Mutating a nanobody against a subtilisin inhibitor-like protein

The target was a subtilisin inhibitor-like protein from Hyphomicrobiales.

Target sequence: MPIRVALATAAVIATVVSAQAAKRLEVGQSGVLHTTALACPTLEGLQAVLKTAKADFDAGLAKAAAEGCKSYGKGMDIFVVEVPNAYVACIRPKGEKSCVWTTQDRVHAID

Starting nanobody, numbered sequentially rather than by an antibody scheme: EVQLVESGGGLVQPGGSLRLSCAASGFTISDFTVSWVRQAPGKGLEWIGRIKKGGTTGYNPSLESLVTISRDNSKNTLYLQMNSLRAEDTATYYCARQPDPERRRRGGGMGYWGQGTTVTVSS

Folding the sequences together gives this model.
Amino acid sequence: MPIRVALATAAVIATVVSAQAAKRLEVGQSGVLHTTALACPTLEGLQAVLKTAKADFDAGLAKAAAEGCKSYGKGMDIFVVEVPNAYVACIRPKGEKSCVWTTQDRVHAID
Amino acid sequence: EVQLVESGGGLVQPGGSLRLSCAASGFTISDFTVSWVRQAPGKGLEWIGRIKKGGTTGYNPSLESLVTISRDNSKNTLYLQMNSLRAEDTATYYCARQPDPERRRRGGGMGYWGQGTTVTVSS
Repeated sequence: MPIRVALATAAVIATVVSAQAAKRLEVGQSGVLHTTALACPTLEGLQAVLKTAKADFDAGLAKAAAEGCKSYGKGMDIFVVEVPNAYVACIRPKGEKSCVWTTQDRVHAID
Repeated sequence: EVQLVESGGGLVQPGGSLRLSCAASGFTISDFTVSWVRQAPGKGLEWIGRIKKGGTTGYNPSLESLVTISRDNSKNTLYLQMNSLRAEDTATYYCARQPDPERRRRGGGMGYWGQGTTVTVSS
């Protein structure tokens, strides 16, 4: 009587987790604001606003006004000009000559 | 996806009243502190007030007599009632889900904002 050796083919459900983690922006990318973005003329201004807002949102908005920061609407086309780290970028809104500083999570890159 | 959509803006005469709405999707509005913020043409951002998770409101003292914030949890919607409107109340009005200081920061910067709704107060 032959002994049947059942090879258990483990169905490896290899769930290919395509990490859709937020991709770091790259200089030269085009994109769109997917939410209204606060953006500031200087990186230092943006950083000061974010630090202040962490403790007190109202004070953060007052600091943004003092630093010359503005709101830029959802759906605005932008171009990525500078990316010093994974958290912030200088973006140039369509029709403007200068870039403005915001957090990278405001932007959906196109390609 | 977290979204906030403001509506109810338009042209109103001085002394008039207007109620703005902020429809939230992708999150439960009562789980977060949500603010109203405005920006007048040529001016900086101005905080109007907020409603906390538990329903407690807080207002900018300079606007407190003119505005009331409320929330309808069954519609997942925030409201801003504005009365005795003046020309200086002309602005784009945003609702913003504030960053939660007790949660780890996850690219939240200044929180999630709507596109805004424009109110023009003109005679």

All structures and binding effects here came from computer predictions, and none was measured.

The first variant carried R105Q in the binder's CDR3, where the arginine had no consistent contact with the target. It was predicted to bind on par with the starting sequence, which remained the working design. The glutamine only grazed target K54, so this side chain and its charge probably contributed little.

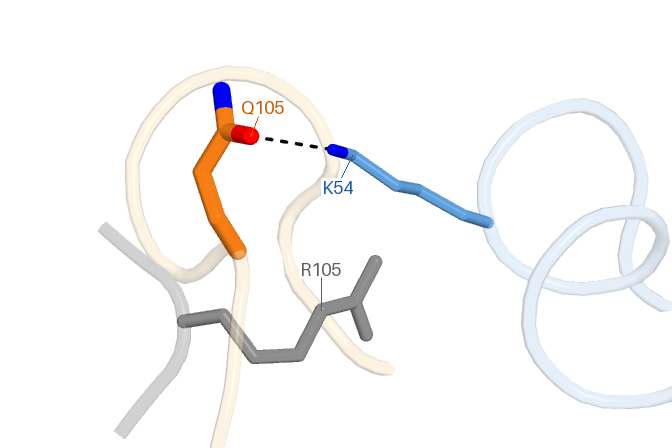
R105Q beside target K54, with the old side chain in gray, the new one in orange and the target in blue. Dashes in these pictures mark polar contacts in a single prediction; the text counts only contacts that most of the models share.

Next, R105G was paired with G111A, also in CDR3. Binder R105 had no regular partner, while the backbone of G111 hydrogen-bonded to target R106. Per the model, the pair probably lowered affinity sharply. The binder could no longer be placed reliably, leaving no contacts to interpret. Position 111 may have needed glycine's small size or backbone freedom, though this variant could not separate the two mutations.

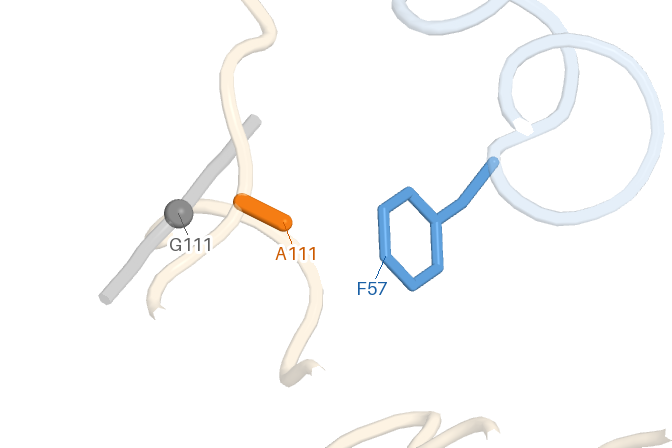
G111A shown with target F57.

R105D and G111Y changed the same unengaged arginine and hydrogen-bonding glycine. Predicted binding worsened greatly, again with no dependable bound structure. Both a methyl group and an aromatic ring at 111 had now accompanied a large loss, suggesting little tolerance for any side chain there.

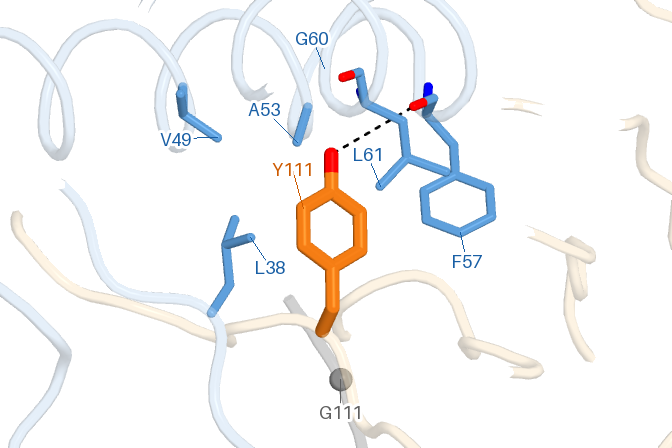
G111Y shown with target L38, V49, A53, F57, G60 and L61.

M110Y replaced a CDR3 methionine that lay against a hydrophobic patch formed by target L38, V49, L50, A53, F57 and L61. With it applied, modelled binding was greatly reduced, and no trustworthy complex emerged. Methionine can bend to fit a surface, whereas tyrosine's rigid ring and polar hydroxyl were probably too hard to accommodate.

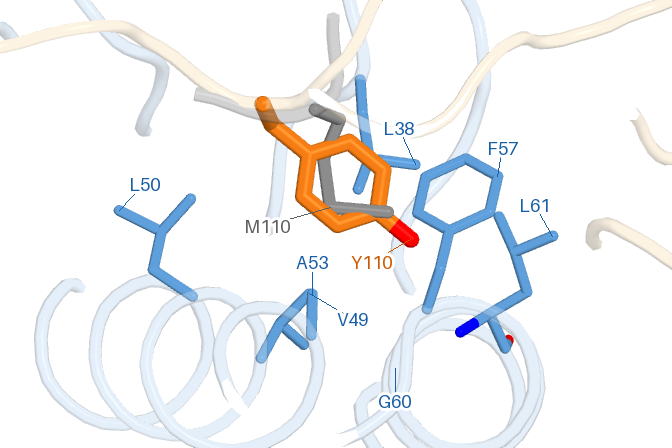
M110Y among target L38, V49, L50, A53, F57, G60 and L61.

Q98E altered a CDR3 glutamine resting on target F57. Carrying it, the binder formed a stronger predicted interaction, and this became the working design. The glutamate kept the F57 contact, and binder R50 in CDR2 gained a salt bridge to target D58. Since glutamate has nearly the shape of glutamine, the benefit plausibly came from its charge, perhaps by helping to position R50.

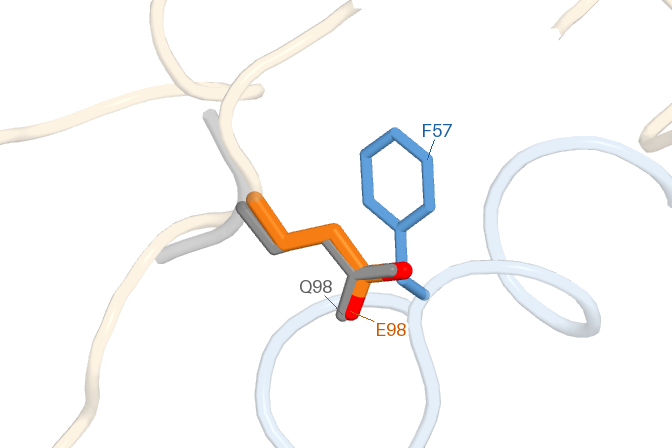
Q98E next to target F57.

T57L, at a CDR2 threonine with no lasting target contact, came together with E98Q, at the glutamate against target F57. Here the prediction was that the variant bound worse. The leucine found no partner, and the restored glutamine still met F57. Undoing Q98E was the simplest explanation, although a cost from T57L could not be excluded.

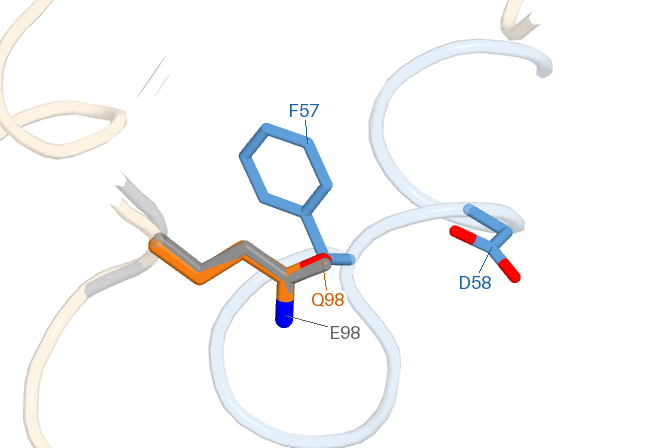
E98Q shown with target F57 and D58.

R50K and G109Y changed the arginine bridging to target D58 and a CDR3 glycine that skimmed target L50, T103 and D105. This variant was expected to bind more weakly than the working design. The lysine kept the salt bridge and the tyrosine leaned on target L50 and K54. Binder A96 also reached target F57, but binder W47 lost that residue, and binder L45 and M110 lost target L61. The new contacts may have come at the expense of better hydrophobic ones, with neither mutation separately to blame.

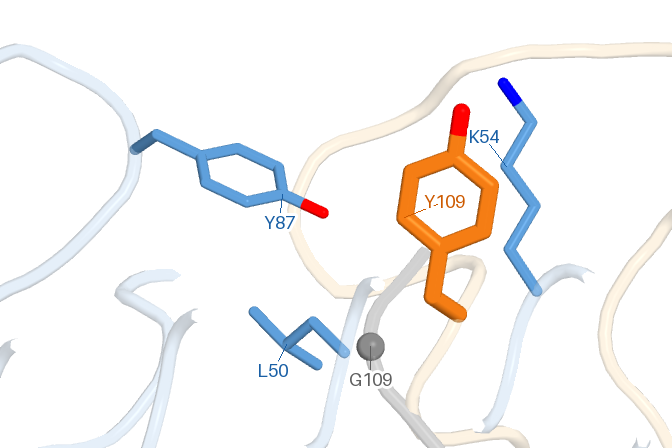
G109Y with target L50, K54 and Y87, the old binder overlaid on the new pose.

S35F, at a CDR1 serine touching target F57, was combined with G109N at that lightly engaged glycine. According to the model, they probably lowered affinity. The phenylalanine contacted target F57, D58 and L61, while the asparagine made only glancing contacts. The binder shifted, picking up target C69 and K70, but its framework residues V37 and L45 lost target L61 and its W47 lost target F57. The added bulk may have pushed the framework off this hydrophobic surface.

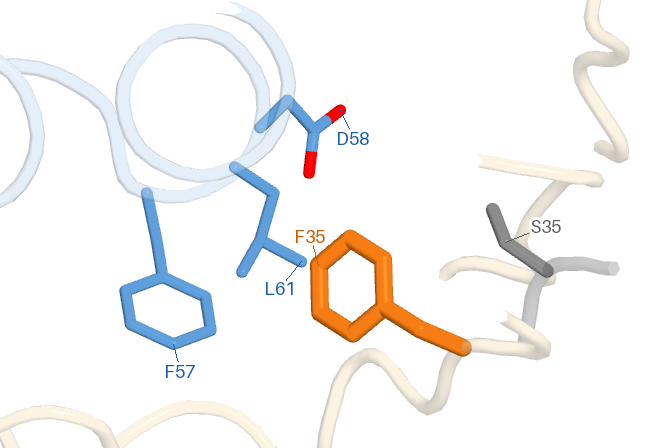
S35F with target F57, D58 and L61.

T33E put a negative charge at a CDR1 position that did not consistently reach the target. Predicted binding held, and the mutation was not kept. The glutamate had no steady partner either, which likely explained the indifference.

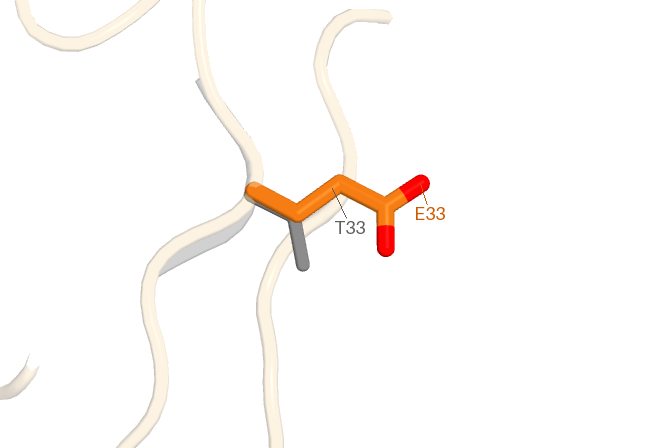
T33E, with no target residue near enough to draw.

R105G was then tried alone, removing the binder's unpartnered arginine side chain. With it applied, computed binding was maintained, and the working design stayed as it was. The glycine also stayed out of contact. This pointed to G111A as the likely cause of the earlier large loss, though that pair had been tested without Q98E.

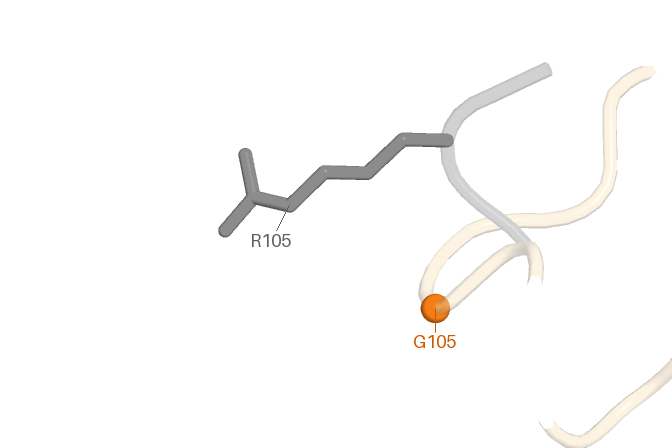
R105G, the old binder overlaid on the new pose, with no target residue near enough to draw.

G109A added a methyl group to the glycine that skimmed target L50, T103 and D105. The predicted interaction matched that of the working design, so glycine stayed. The alanine brushed target L50, A53, K54 and F57, while binder M110 lost target F57 and L61 and binder L45 lost target L61. The contacts did not explain why these losses cost so little, a reason for caution in reading similar losses elsewhere.

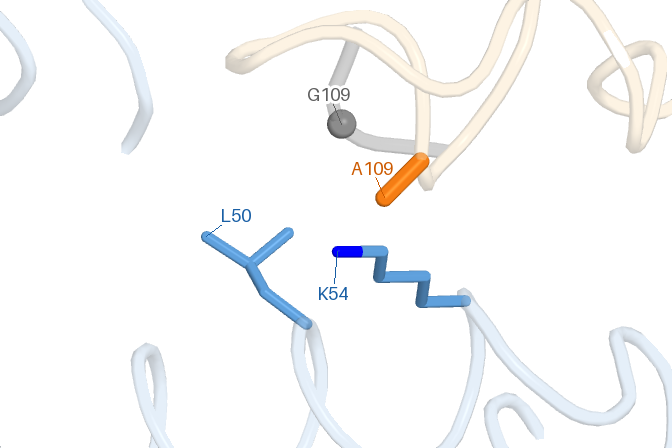
G109A with target L50 and K54, the old binder overlaid on the new pose.

S35W and G108Y replaced the serine against target F57 and a CDR3 glycine whose backbone hydrogen-bonded to target R106. The model's verdict was that this variant bound far worse. The tryptophan touched target F57, D58 and L61 and hydrogen-bonded to D58, while position 108 traded its hydrogen bond for contact with target Y87. The binder shifted and lost the same framework contacts as in the S35F variant. That repetition suggested large rings at 35 were disruptive, though neither was tested alone.

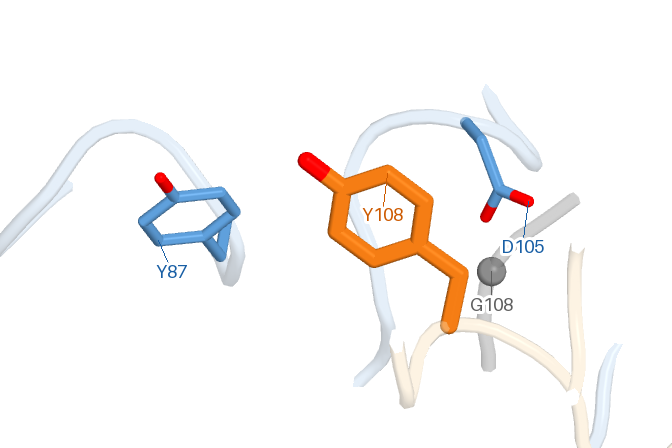
G108Y with target Y87 and D105.

M110V shortened the methionine that spread across target L38, L50, A53, F57 and L61. The variant was predicted to bind about as well as the working design and was not carried forward. Valine retained only target L38, while binder A96 gained target F57, perhaps in compensation. Set beside M110Y, this suggested that the site tolerated a smaller aliphatic residue much more readily than a larger aromatic one.

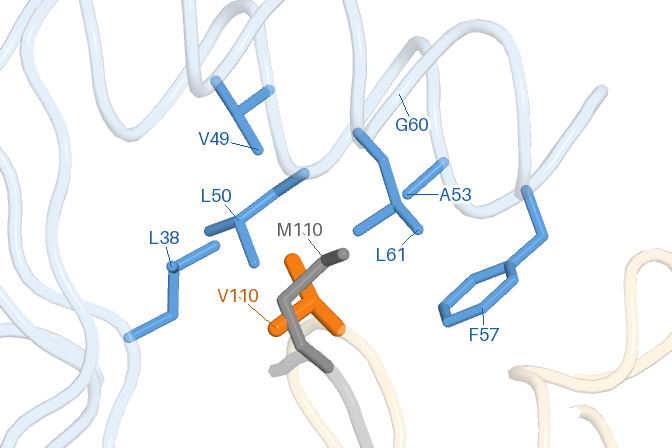
M110V among target L38, V49, L50, A53, F57, G60 and L61.

R104L swapped out a CDR3 arginine with no stable target contact. Per the model, it probably boosted affinity, and it joined Q98E in the working design. The leucine settled against target A53 and K54, likely suiting alanine's methyl group and lysine's hydrocarbon stem. Binder R50 added a salt bridge to target D56, the backbone of binder G109 hydrogen-bonded to target D105, and binder M110 reached target V49. Binder L45 lost target L61, but the loop appeared better anchored overall.

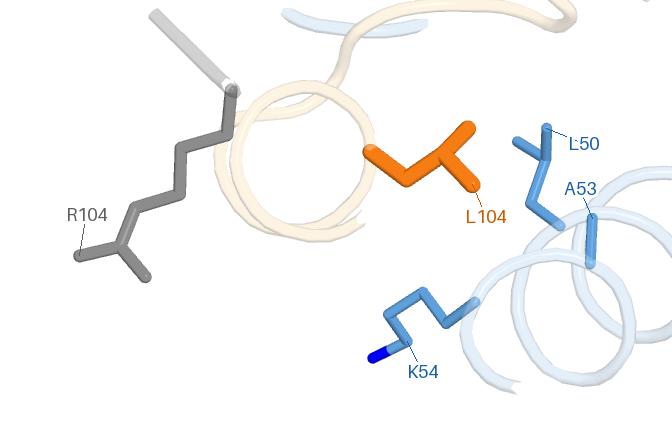
R104L with target L50, A53 and K54, the old binder overlaid on the new pose.

R50S and M110L changed the arginine now bridging target D56 and D58 and the methionine covering target V49, L50, A53, F57 and L61. Predicted binding improved, and both entered the working design. The serine hydrogen-bonded to target D58, and the leucine nestled against target L38, L50, T103 and R106. As the binder shifted, its S35 also hydrogen-bonded to target D58 and its Q39 closed in on target K70 and S71. In exchange, binder L45, W47 and L104 lost target L38, F57 and A53, respectively. A better overall fit may have outweighed the arginine's salt bridges, but the credit could not be divided between the mutations.

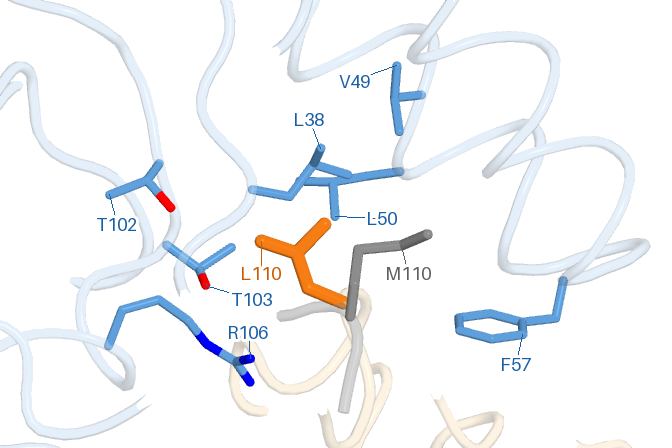
M110L among target L38, V49, L50, F57, T102, T103 and R106.

R106N changed the binder's own R106, a CDR3 residue in faint contact with target Y87. With it applied, modelled binding was maintained, and the mutation was not adopted. The asparagine made the same marginal contact, suggesting a peripheral position.

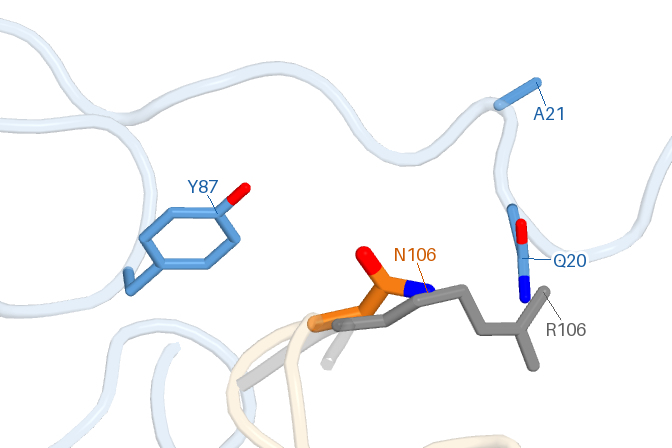
Binder R106N with target Q20, A21 and Y87.

R97Q neutralized a CDR3 arginine that only just reached target F57. Carrying it, the binder formed a weaker predicted interaction than the working design. The glutamine still grazed F57, but binder K52 in CDR2 lost its salt bridge to target D56. The arginine may therefore have helped indirectly, by supporting the loop arrangement or adding positive charge near the target's aspartates.

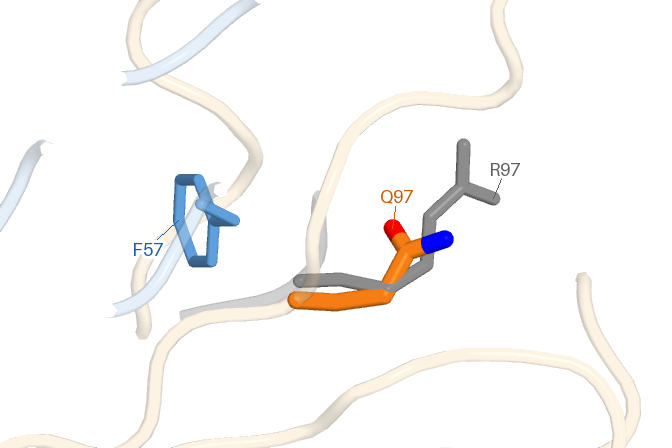
R97Q next to target F57.

R106Q revisited the binder arginine that brushed target Y87. The prediction was that this variant bound about the same, so the working design did not change. Glutamine touched Y87 just as lightly, again implying that this charge mattered little.

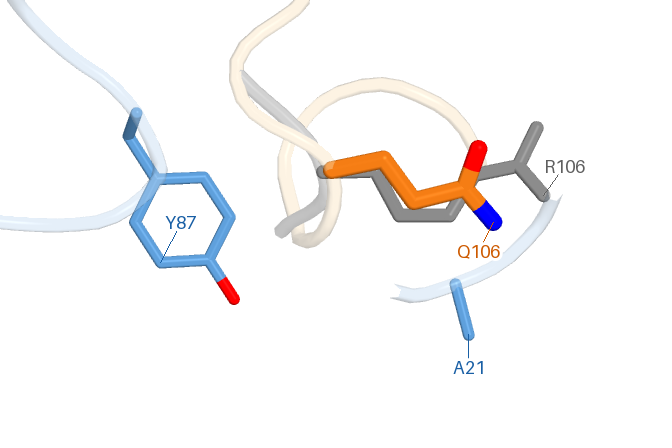
Binder R106Q with target A21 and Y87.

The best design overall carried R50S, Q98E, R104L and M110L. It was predicted to bind far better than the starting nanobody, with a confidently modelled interface.

Final sequence: EVQLVESGGGLVQPGGSLRLSCAASGFTISDFTVSWVRQAPGKGLEWIGSIKKGGTTGYNPSLESLVTISRDNSKNTLYLQMNSLRAEDTATYYCAREPDPERLRRGGGLGYWGQGTTVTVSS

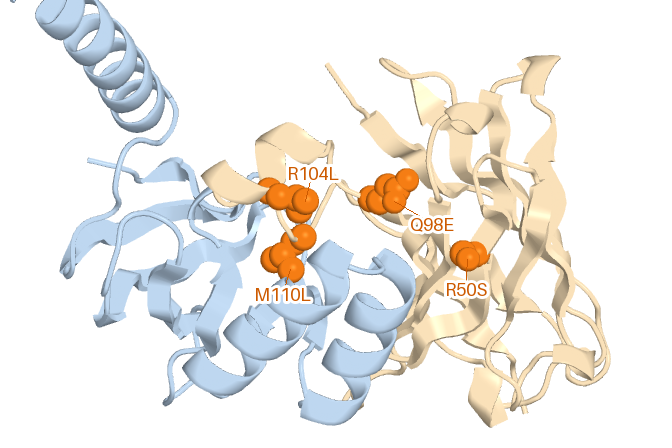
The whole final complex, with the target in pale blue, the binder in pale orange and the side chains that differ from the start as orange spheres.

Taken together, the predictions favored a binder that covered the target's hydrophobic surface without crowding it. Binder A96, E98 and P99 met target F57, while framework V37, W47 and W113 covered target L61. Glutamate was preferred to glutamine at 98, leucine at 104 added contact with target K54, and position 110 suited a nonaromatic hydrophobic residue such as leucine, facing target L38 and L50.

Around that core, the favored design used small polar S35 and S50 to hydrogen-bond to target D58, and positively charged K52 to pair with target D56 and D58. Binder Q39 and Y94 held target S71, while the backbones of binder L45, G111 and G114 bonded to target C69, R106 and T36, respectively.

On the binder, the predictions favored keeping glycine at 111 and arginine at 97 and avoiding tyrosine at 110. Aromatic residues at 35, 108 and 109 also looked unfavorable, although that evidence, like the evidence for 111, came only from paired mutations. The single substitutions tried at 33, 105 and 106 made little predicted difference.